An arginine flanked by leucine and valine side chains gives this site its character, placing a positive charge beside a nonpolar patch. It belongs to the target, a putative transcriptional regulator from Rhizobiaceae.

Target sequence: MASPDKPEADEWKARVLHAFAHPNRLKILLMLHQGKQSVGMLARELGVSETTVLKHLVVLRTSNIIVMRREGKAVFYEMAAPEWGAFLTLALDIPMRSDSGR

Starting design, a 92-residue minibinder: MSKEEIAKEVYKKILILADDLPKINPKLMSLAFRIEDVLEETDDPKEIRERFQKVWDNYEEKVKNNPEDYKNLMGHKKQFDEILELLKELEQ

The two are predicted to dock like this:
Amino acid sequence: MASPDKPEADEWKARVLHAFAHPNRLKILLMLHQGKQSVGMLARELGVSETTVLKHLVVLRTSNIIVMRREGKAVFYEMAAPEWGAFLTLALDIPMRSDSGR
Amino acid sequence: MSKEEIAKEVYKKILILADDLPKINPKLMSLAFRIEDVLEETDDPKEIRERFQKVWDNYEEKVKNNPEDYKNLMGHKKQFDEILELLKELEQ
């Protein structure tokens, strides 16, 4: 059985975890889990500029969590695979820590 | 184009480049990571352009030293140069 290239695989895994480590990227991923989205749709929902959304999309694309789809002159983004939706759901279910323990 | 429109075009082109690099040559995935690193560290167009140039120059040196390993890097030169040109416009 062939072994994976461990140093490259470890950087890849770190990039994937990093991609989830931002509140706006979690919101973007939640929207993409519900259906394909344009930059404009994401920017409106998040209340940020389209340039800010595009910066986040670079991070998500380099980790291969999303793909870009061209439909005519429009560009849409979607989850690269349904497995990312499952991972996102587990991440979003993490309970908030209680500061007082109550 | 307005500064905001130029900025959007810059990031769109960076996104396309990041999509293309690993597809053509998996060894170029590390270049996509270096590009992402620059964008995480600074929003200043001049700093982005200067650091992108340094990153590219390092990979051109890798091509000279290991032509087989980094084959196809130069096929992305036009995309890269377009990004740098737009960053120059954004600096002004």
């Amino acid at each position: 059985m062939a072994s994976p290239d461990k140093p490259e695989a470890d950087e890849w895994k770190a990039r994937v975890l990093h991609a989830f480590a931002h509140p706006n990227r979690l919101k973007i991923l939640l929207m993409l889990h519900q259906g394909k989205q344009s930059v404009g749709m994401l920017a409106r929902e998040l209340g940020v500029s389209e340039t800010t959304v595009l910066k986040h999309l670079v991070v998500l694309r380099t980790s291969n969590i999303i793909v870009m789809r061209r439909e005519g002159k429009a560009v849409f983004y979607e989850m690269a695979a349904p497995e990312w939706g499952a991972f996102l759901t587990l991440a979003l279910d993490i309970p908030m820590r209680s500061d007082s323990g109550r | 184009m307005s500064k905001e429109e130029i900025a959007k075009e810059v990031y769109k082109k960076i996104l396309i480049l990041a999509d293309d690099l690993p597809k053509i040559n998996p060894k170029l995935m590390s270049l996509a990571f270096r590009i992402e690193d620059v964008l995480e560290e600074t929003d200043d167009p001049k700093e982005i352009r200067e650091r992108f140039q340094k990153v590219w120059d390092n990979y051109e040196e890798k091509v000279k030293n290991n032509p087989e390993d980094y084959k196809n890097l130069m096929g992305h030169k036009k995309q890269f140069d377009e990004i740098l040109e737009l960053l120059k416009e954004l600096e002004q």

All structures and binding effects described here were computed, and none is an experimental result.

That arginine is R61. At the start, the binder's first helix lay along target E50, T51, L54, K55, L57, V58 and R61, while its second helix faced target E11, W12, R15, H18 and T62. Each trial was compared with the parent, meaning the best design up to that point.

## Trial 1: I16V, L39N, E40A

With I16V, L39N and E40A, the design ranked far lower. Binder E40, in helix 2, had hydrogen-bonded to target H18. A40 and N39 instead made backbone hydrogen bonds with target H56 and K55, respectively, while V16 had no steady contact. The binder adopted a different pose, and no single replacement could be blamed.

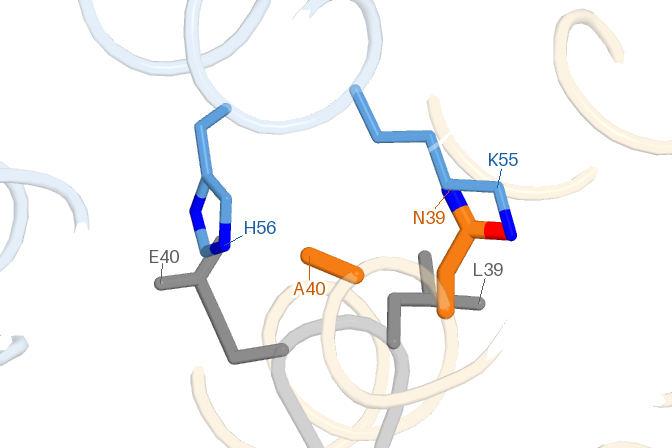
E40A and L39N near target K55 and H56, with the old binder laid onto the new pose, old side chains gray, new ones orange and target residues blue. These views use one predicted model apiece and draw its polar contacts as dashes; the description keeps to bonds found in a majority of the models.

## Trial 2: Y11F, I14V, E40W

Predicted affinity fell sharply with Y11F, I14V and E40W. In helix 1, F11 still lay against target T51, L54 and K55, and V14 against V58. W40 exchanged the hydrogen bond to target H18 for contact with K55, H56 and V59. Losing that polar bond may have mattered, though it was not tested alone.

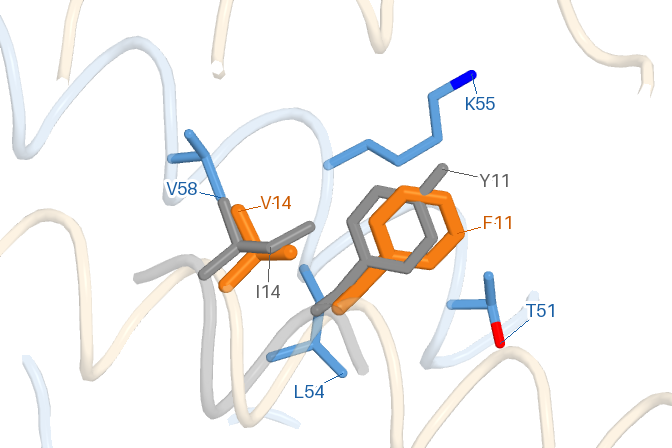
Y11F and I14V beside target T51, L54, K55 and V58.

## Trial 3: K8H

The K8H variant was predicted to bind more weakly. This helix 1 lysine had formed a salt bridge with target E50 and rested against T51 and L54. Histidine kept L54 and hydrogen-bonded to E50, but a shorter, mostly neutral side chain was probably a poorer partner for the carboxylate.

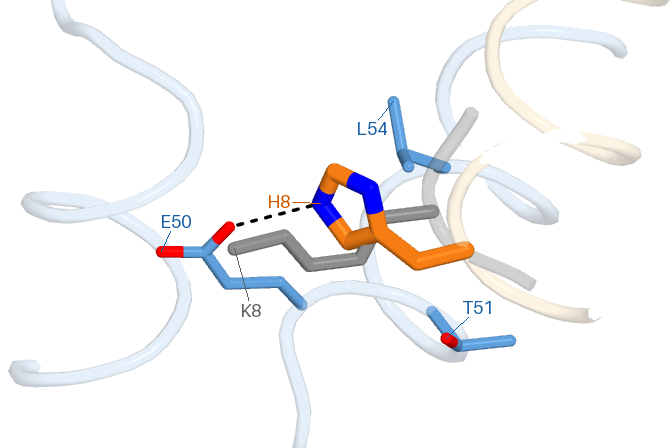
K8H with target E50, T51 and L54.

## Trial 4: A32R, F33Q, R34H

Predicted affinity decreased with A32R, F33Q and R34H in helix 2. R32 hydrogen-bonded to target N64 and the T62 backbone, but brought positive charge near R61. Q33 kept target R15 while losing the ring's contacts with E11 and W12, and H34 gave up a salt bridge to E11. Any of these could have contributed.

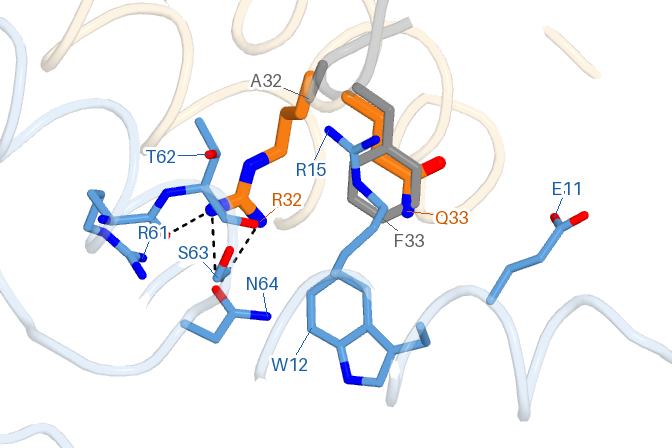
F33Q and A32R among target E11, W12, R15, R61, T62 and N64.

## Trial 5: L15Y

L15Y ranked far lower. The leucine, in helix 1, had nestled among target L57, V58, R61 and Y77, whereas the tyrosine variant could not be placed reliably. A hydroxyl may be hard to accommodate in that largely nonpolar pocket, but there were no trustworthy new contacts to confirm this.

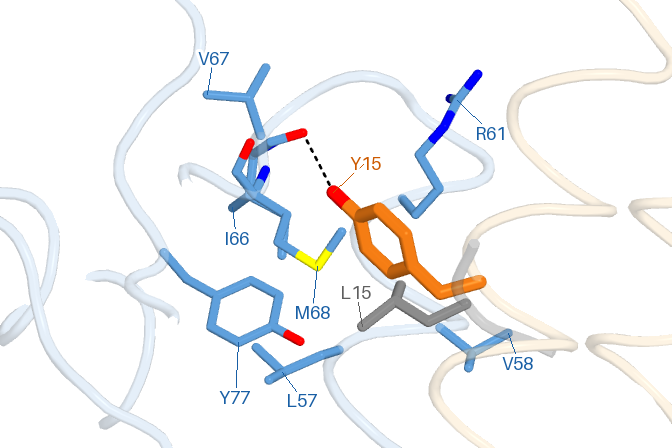
L15Y with target L57, V58, R61, M68 and Y77.

## Trial 6: L39Y

The L39Y design was expected to be a much weaker binder. Binder L39 had only grazed target V58, and the variant's pose was uncertain. The ring may have been too bulky, though the contacts did not explain the loss.

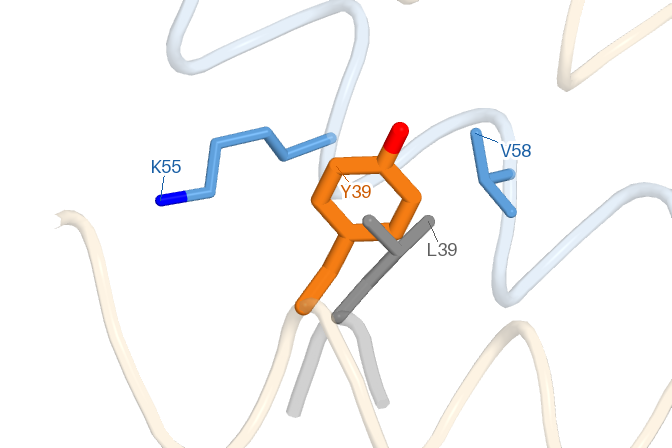
L39Y near target K55 and V58.

## Trial 7: E4D

E4D ranked lower than the parent. Near the start of helix 1, the glutamate had hydrogen-bonded to target T51. Aspartate carries the same charge but is one methylene shorter, and it scarcely reached the threonine, suggesting that length mattered.

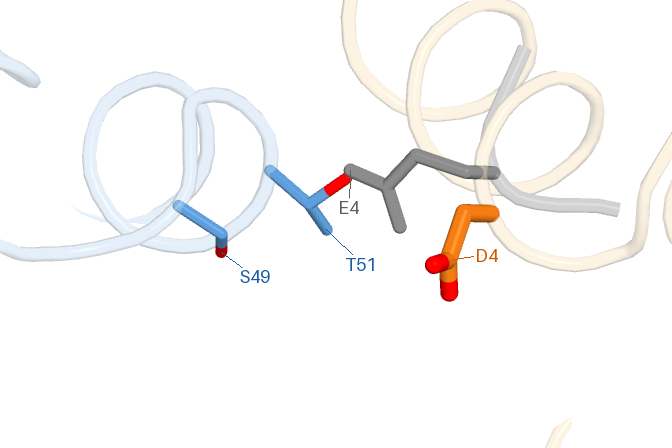
E4D beside target S49 and T51.

## Trial 8: A18Y

With A18Y, predicted affinity rose. The alanine, late in helix 1, had only brushed target T62, while tyrosine lay against V58, R61 and T62. The extra surface covered probably outweighed the loss of packing between binder D19 and target R61. This design became the parent.

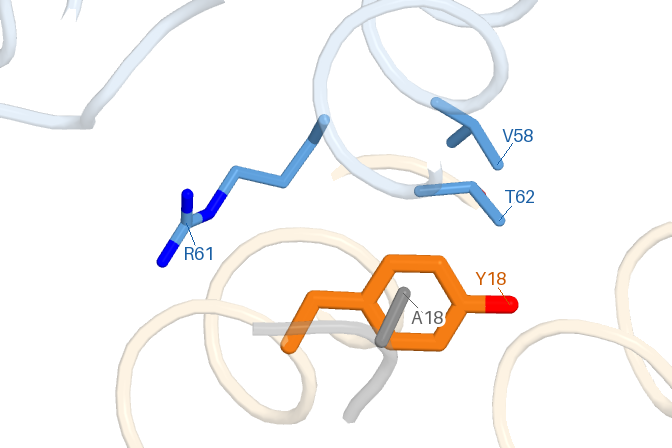
A18Y with target V58, R61 and T62.

## Trial 9: E4Q, I14K, A32H

The combination of E4Q, I14K and A32H was predicted to bind much more weakly. Q4 lost the hydrogen bond to target T51, and H32 remained marginal. K14 still met target V58, but put a charge beside a nonpolar residue, a plausible cost. Binder L15 also lost target Y77, and a new hydrogen bond from binder Y18 to target N64 did not compensate.

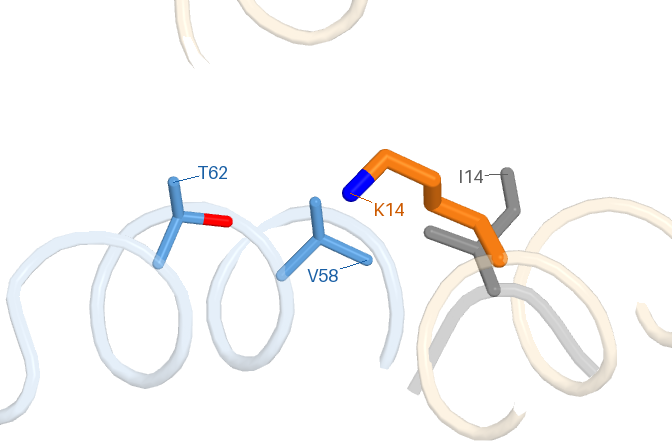
I14K beside target V58 and T62.

## Trial 10: E4D, L21M, E36Q

Together, E4D, L21M and E36Q ranked higher, and all three were carried forward. The contacts did not explain why. D4 again lost the bond to target T51, and loop position 21 had no steady contact before or after. Q36 still touched target T62 but gave up a hydrogen bond to it, contact with V59 and a salt bridge with R15. Since E4D alone had hurt earlier, the benefit may have come from one or both of the others.

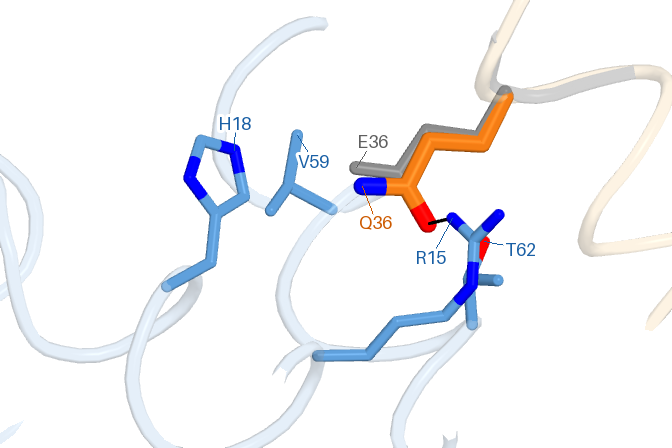
E36Q with target R15, H18, V59 and T62.

## Trial 11: L15W, I16L, D37Y

L15W, I16L and D37Y made predicted affinity fall steeply. W15 kept the leucine's partners and added target I66, V67 and M68, while L16 had no steady contact. Y37, in helix 2, lost the salt bridge to target R15. The parent's bridges from binder D19 and D20 to target R70 also disappeared, with D19 turning to R61. These losses may have outweighed the tryptophan's wider reach.

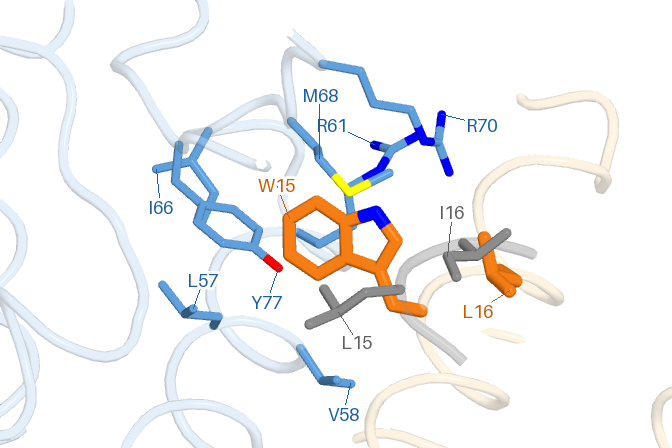
L15W and I16L among target L57, V58, R61, I66, M68, R70 and Y77.

## Trial 12: Y18A

The reversal Y18A was expected to give a weaker binder. In this parent the ring rested on target R61, whereas alanine only skimmed T62. Binder I14 also lost target V58, and binder F33 lost target W12. The result supported the value of tyrosine in a second background, and Y18 stayed.

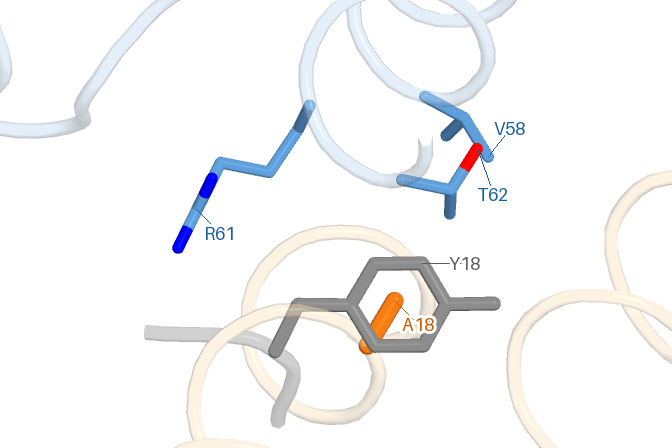
Y18A with target V58, R61 and T62.

## Trial 13: D37I

Predicted affinity decreased greatly with D37I. Aspartate had paired with target R15, which isoleucine hardly contacted, and a salt bridge gained between binder D43 and target K55 did not make up for it. This single replacement suggested that the arginine needed its acidic partner, which may also partly explain trial 11.

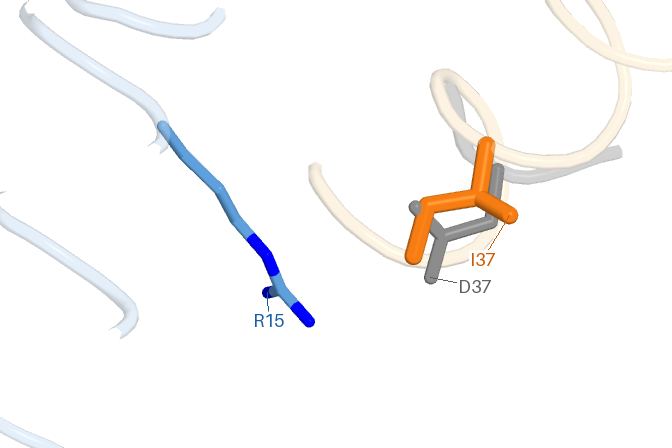
D37I beside target R15.

## Trial 14: M29Q

M29Q ranked about level with the parent and was not kept. Both side chains lay against target W12 from helix 2, and glutamine added a hydrogen bond to the target's T62 backbone. That bond may only have repaid the cost of taking an amide out of water.

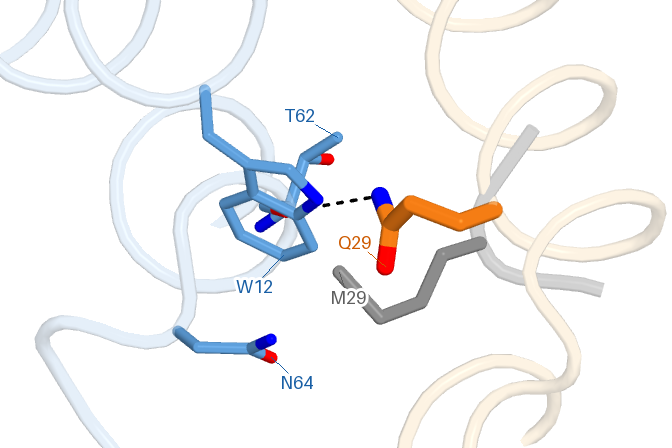
M29Q with target W12, T62 and N64.

## Trial 15: L15D

The L15D variant was predicted to bind far more weakly. Aspartate formed a salt bridge with target R61 and a hydrogen bond with Y77, but abandoned L57 and V58. The binder's bridges to target R70 went too. Polar bonds were apparently no substitute for filling this pocket with a nonpolar side chain.

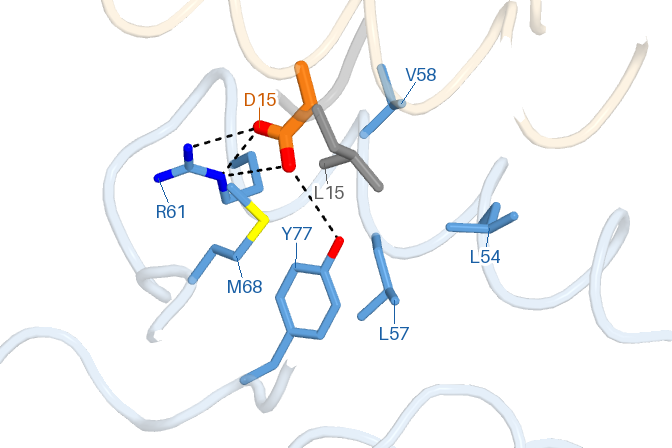
L15D among target L57, V58, R61, M68 and Y77.

## Trial 16: K12R, L15F, K23H

K12R, L15F and K23H left predicted affinity essentially unchanged, so the parent stayed. R12 kept target L54, and loop residue 23 remained peripheral. F15 held the leucine's contacts and added target I66 and M68, but binder Y18 lost target R61, and binder D19 lost target M68 and R70. Gains and losses may have cancelled, with phenylalanine tolerated at least in this company.

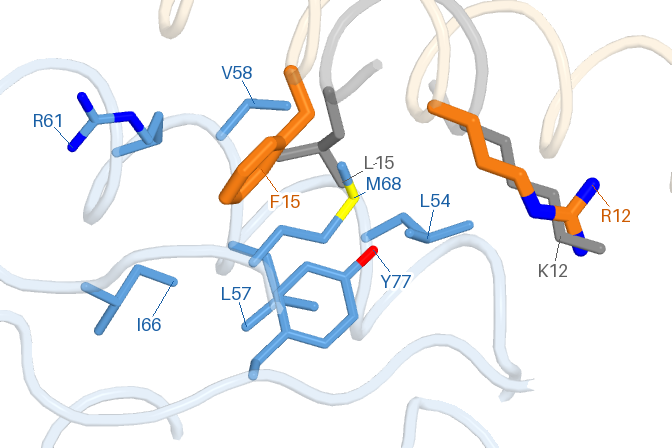
L15F and K12R with target L54, L57, V58, R61, I66, M68 and Y77.

## Trial 17: A7S

The A7S design was predicted to bind more tightly and became the parent. In helix 1, both alanine and serine made only glancing contact with target T51, and binder Y11 lost its contact with that residue. A small polar group may suit this edge, but the contacts did not account for the gain.

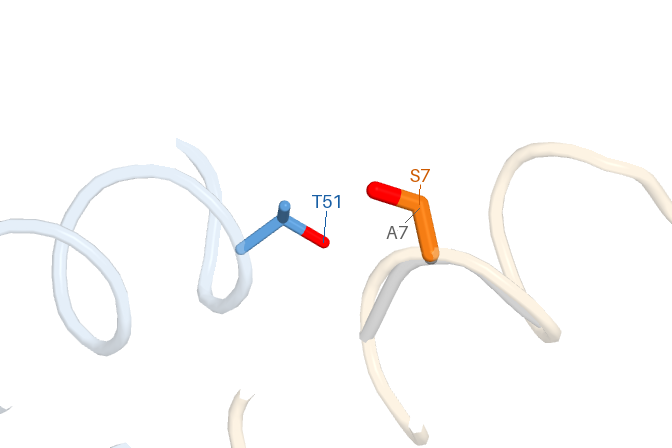
A7S beside target T51.

## What the predictions favor

The best design came from trial 17. It carried E4D, A7S, A18Y, L21M and E36Q, ranked far higher than the start, and had a confidently predicted interface.

Final sequence: MSKDEISKEVYKKILILYDDMPKINPKLMSLAFRIQDVLEETDDPKEIRERFQKVWDNYEEKVKNNPEDYKNLMGHKKQFDEILELLKELEQ

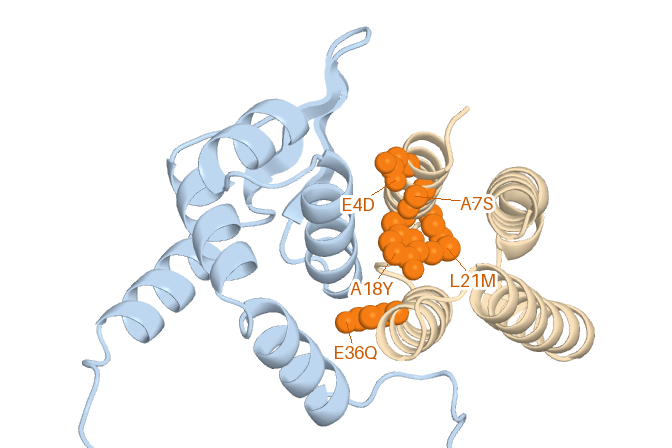
The whole final complex, with the target pale blue, the binder pale orange and side chains that differ from the start as orange spheres.

The predictions favored a nonpolar center on binder helix 1. Position 15 suited leucine, or possibly phenylalanine, against target L57, V58, R61 and Y77. Tyrosine was preferred to alanine at position 18, beside target R61. Binder Y11 and I14 covered target V58, and binder F33 met target W12, though none of these three was changed alone.

Around that center, the predictions favored complementary charges: lysine at binder position 8 for target E50, and aspartate at 37 for target R15. Binder D19 and D20 facing target R70, and binder E40 facing target H18, had less direct support. Serine was favored at position 7 without a clear structural reason.

The changes to avoid, by these predictions, were aspartate or tyrosine at 15, tyrosine at 39, and removal of the charge at 8 or 37. Lysine at 14 and tryptophan at 15 were suspect, but appeared only alongside other replacements.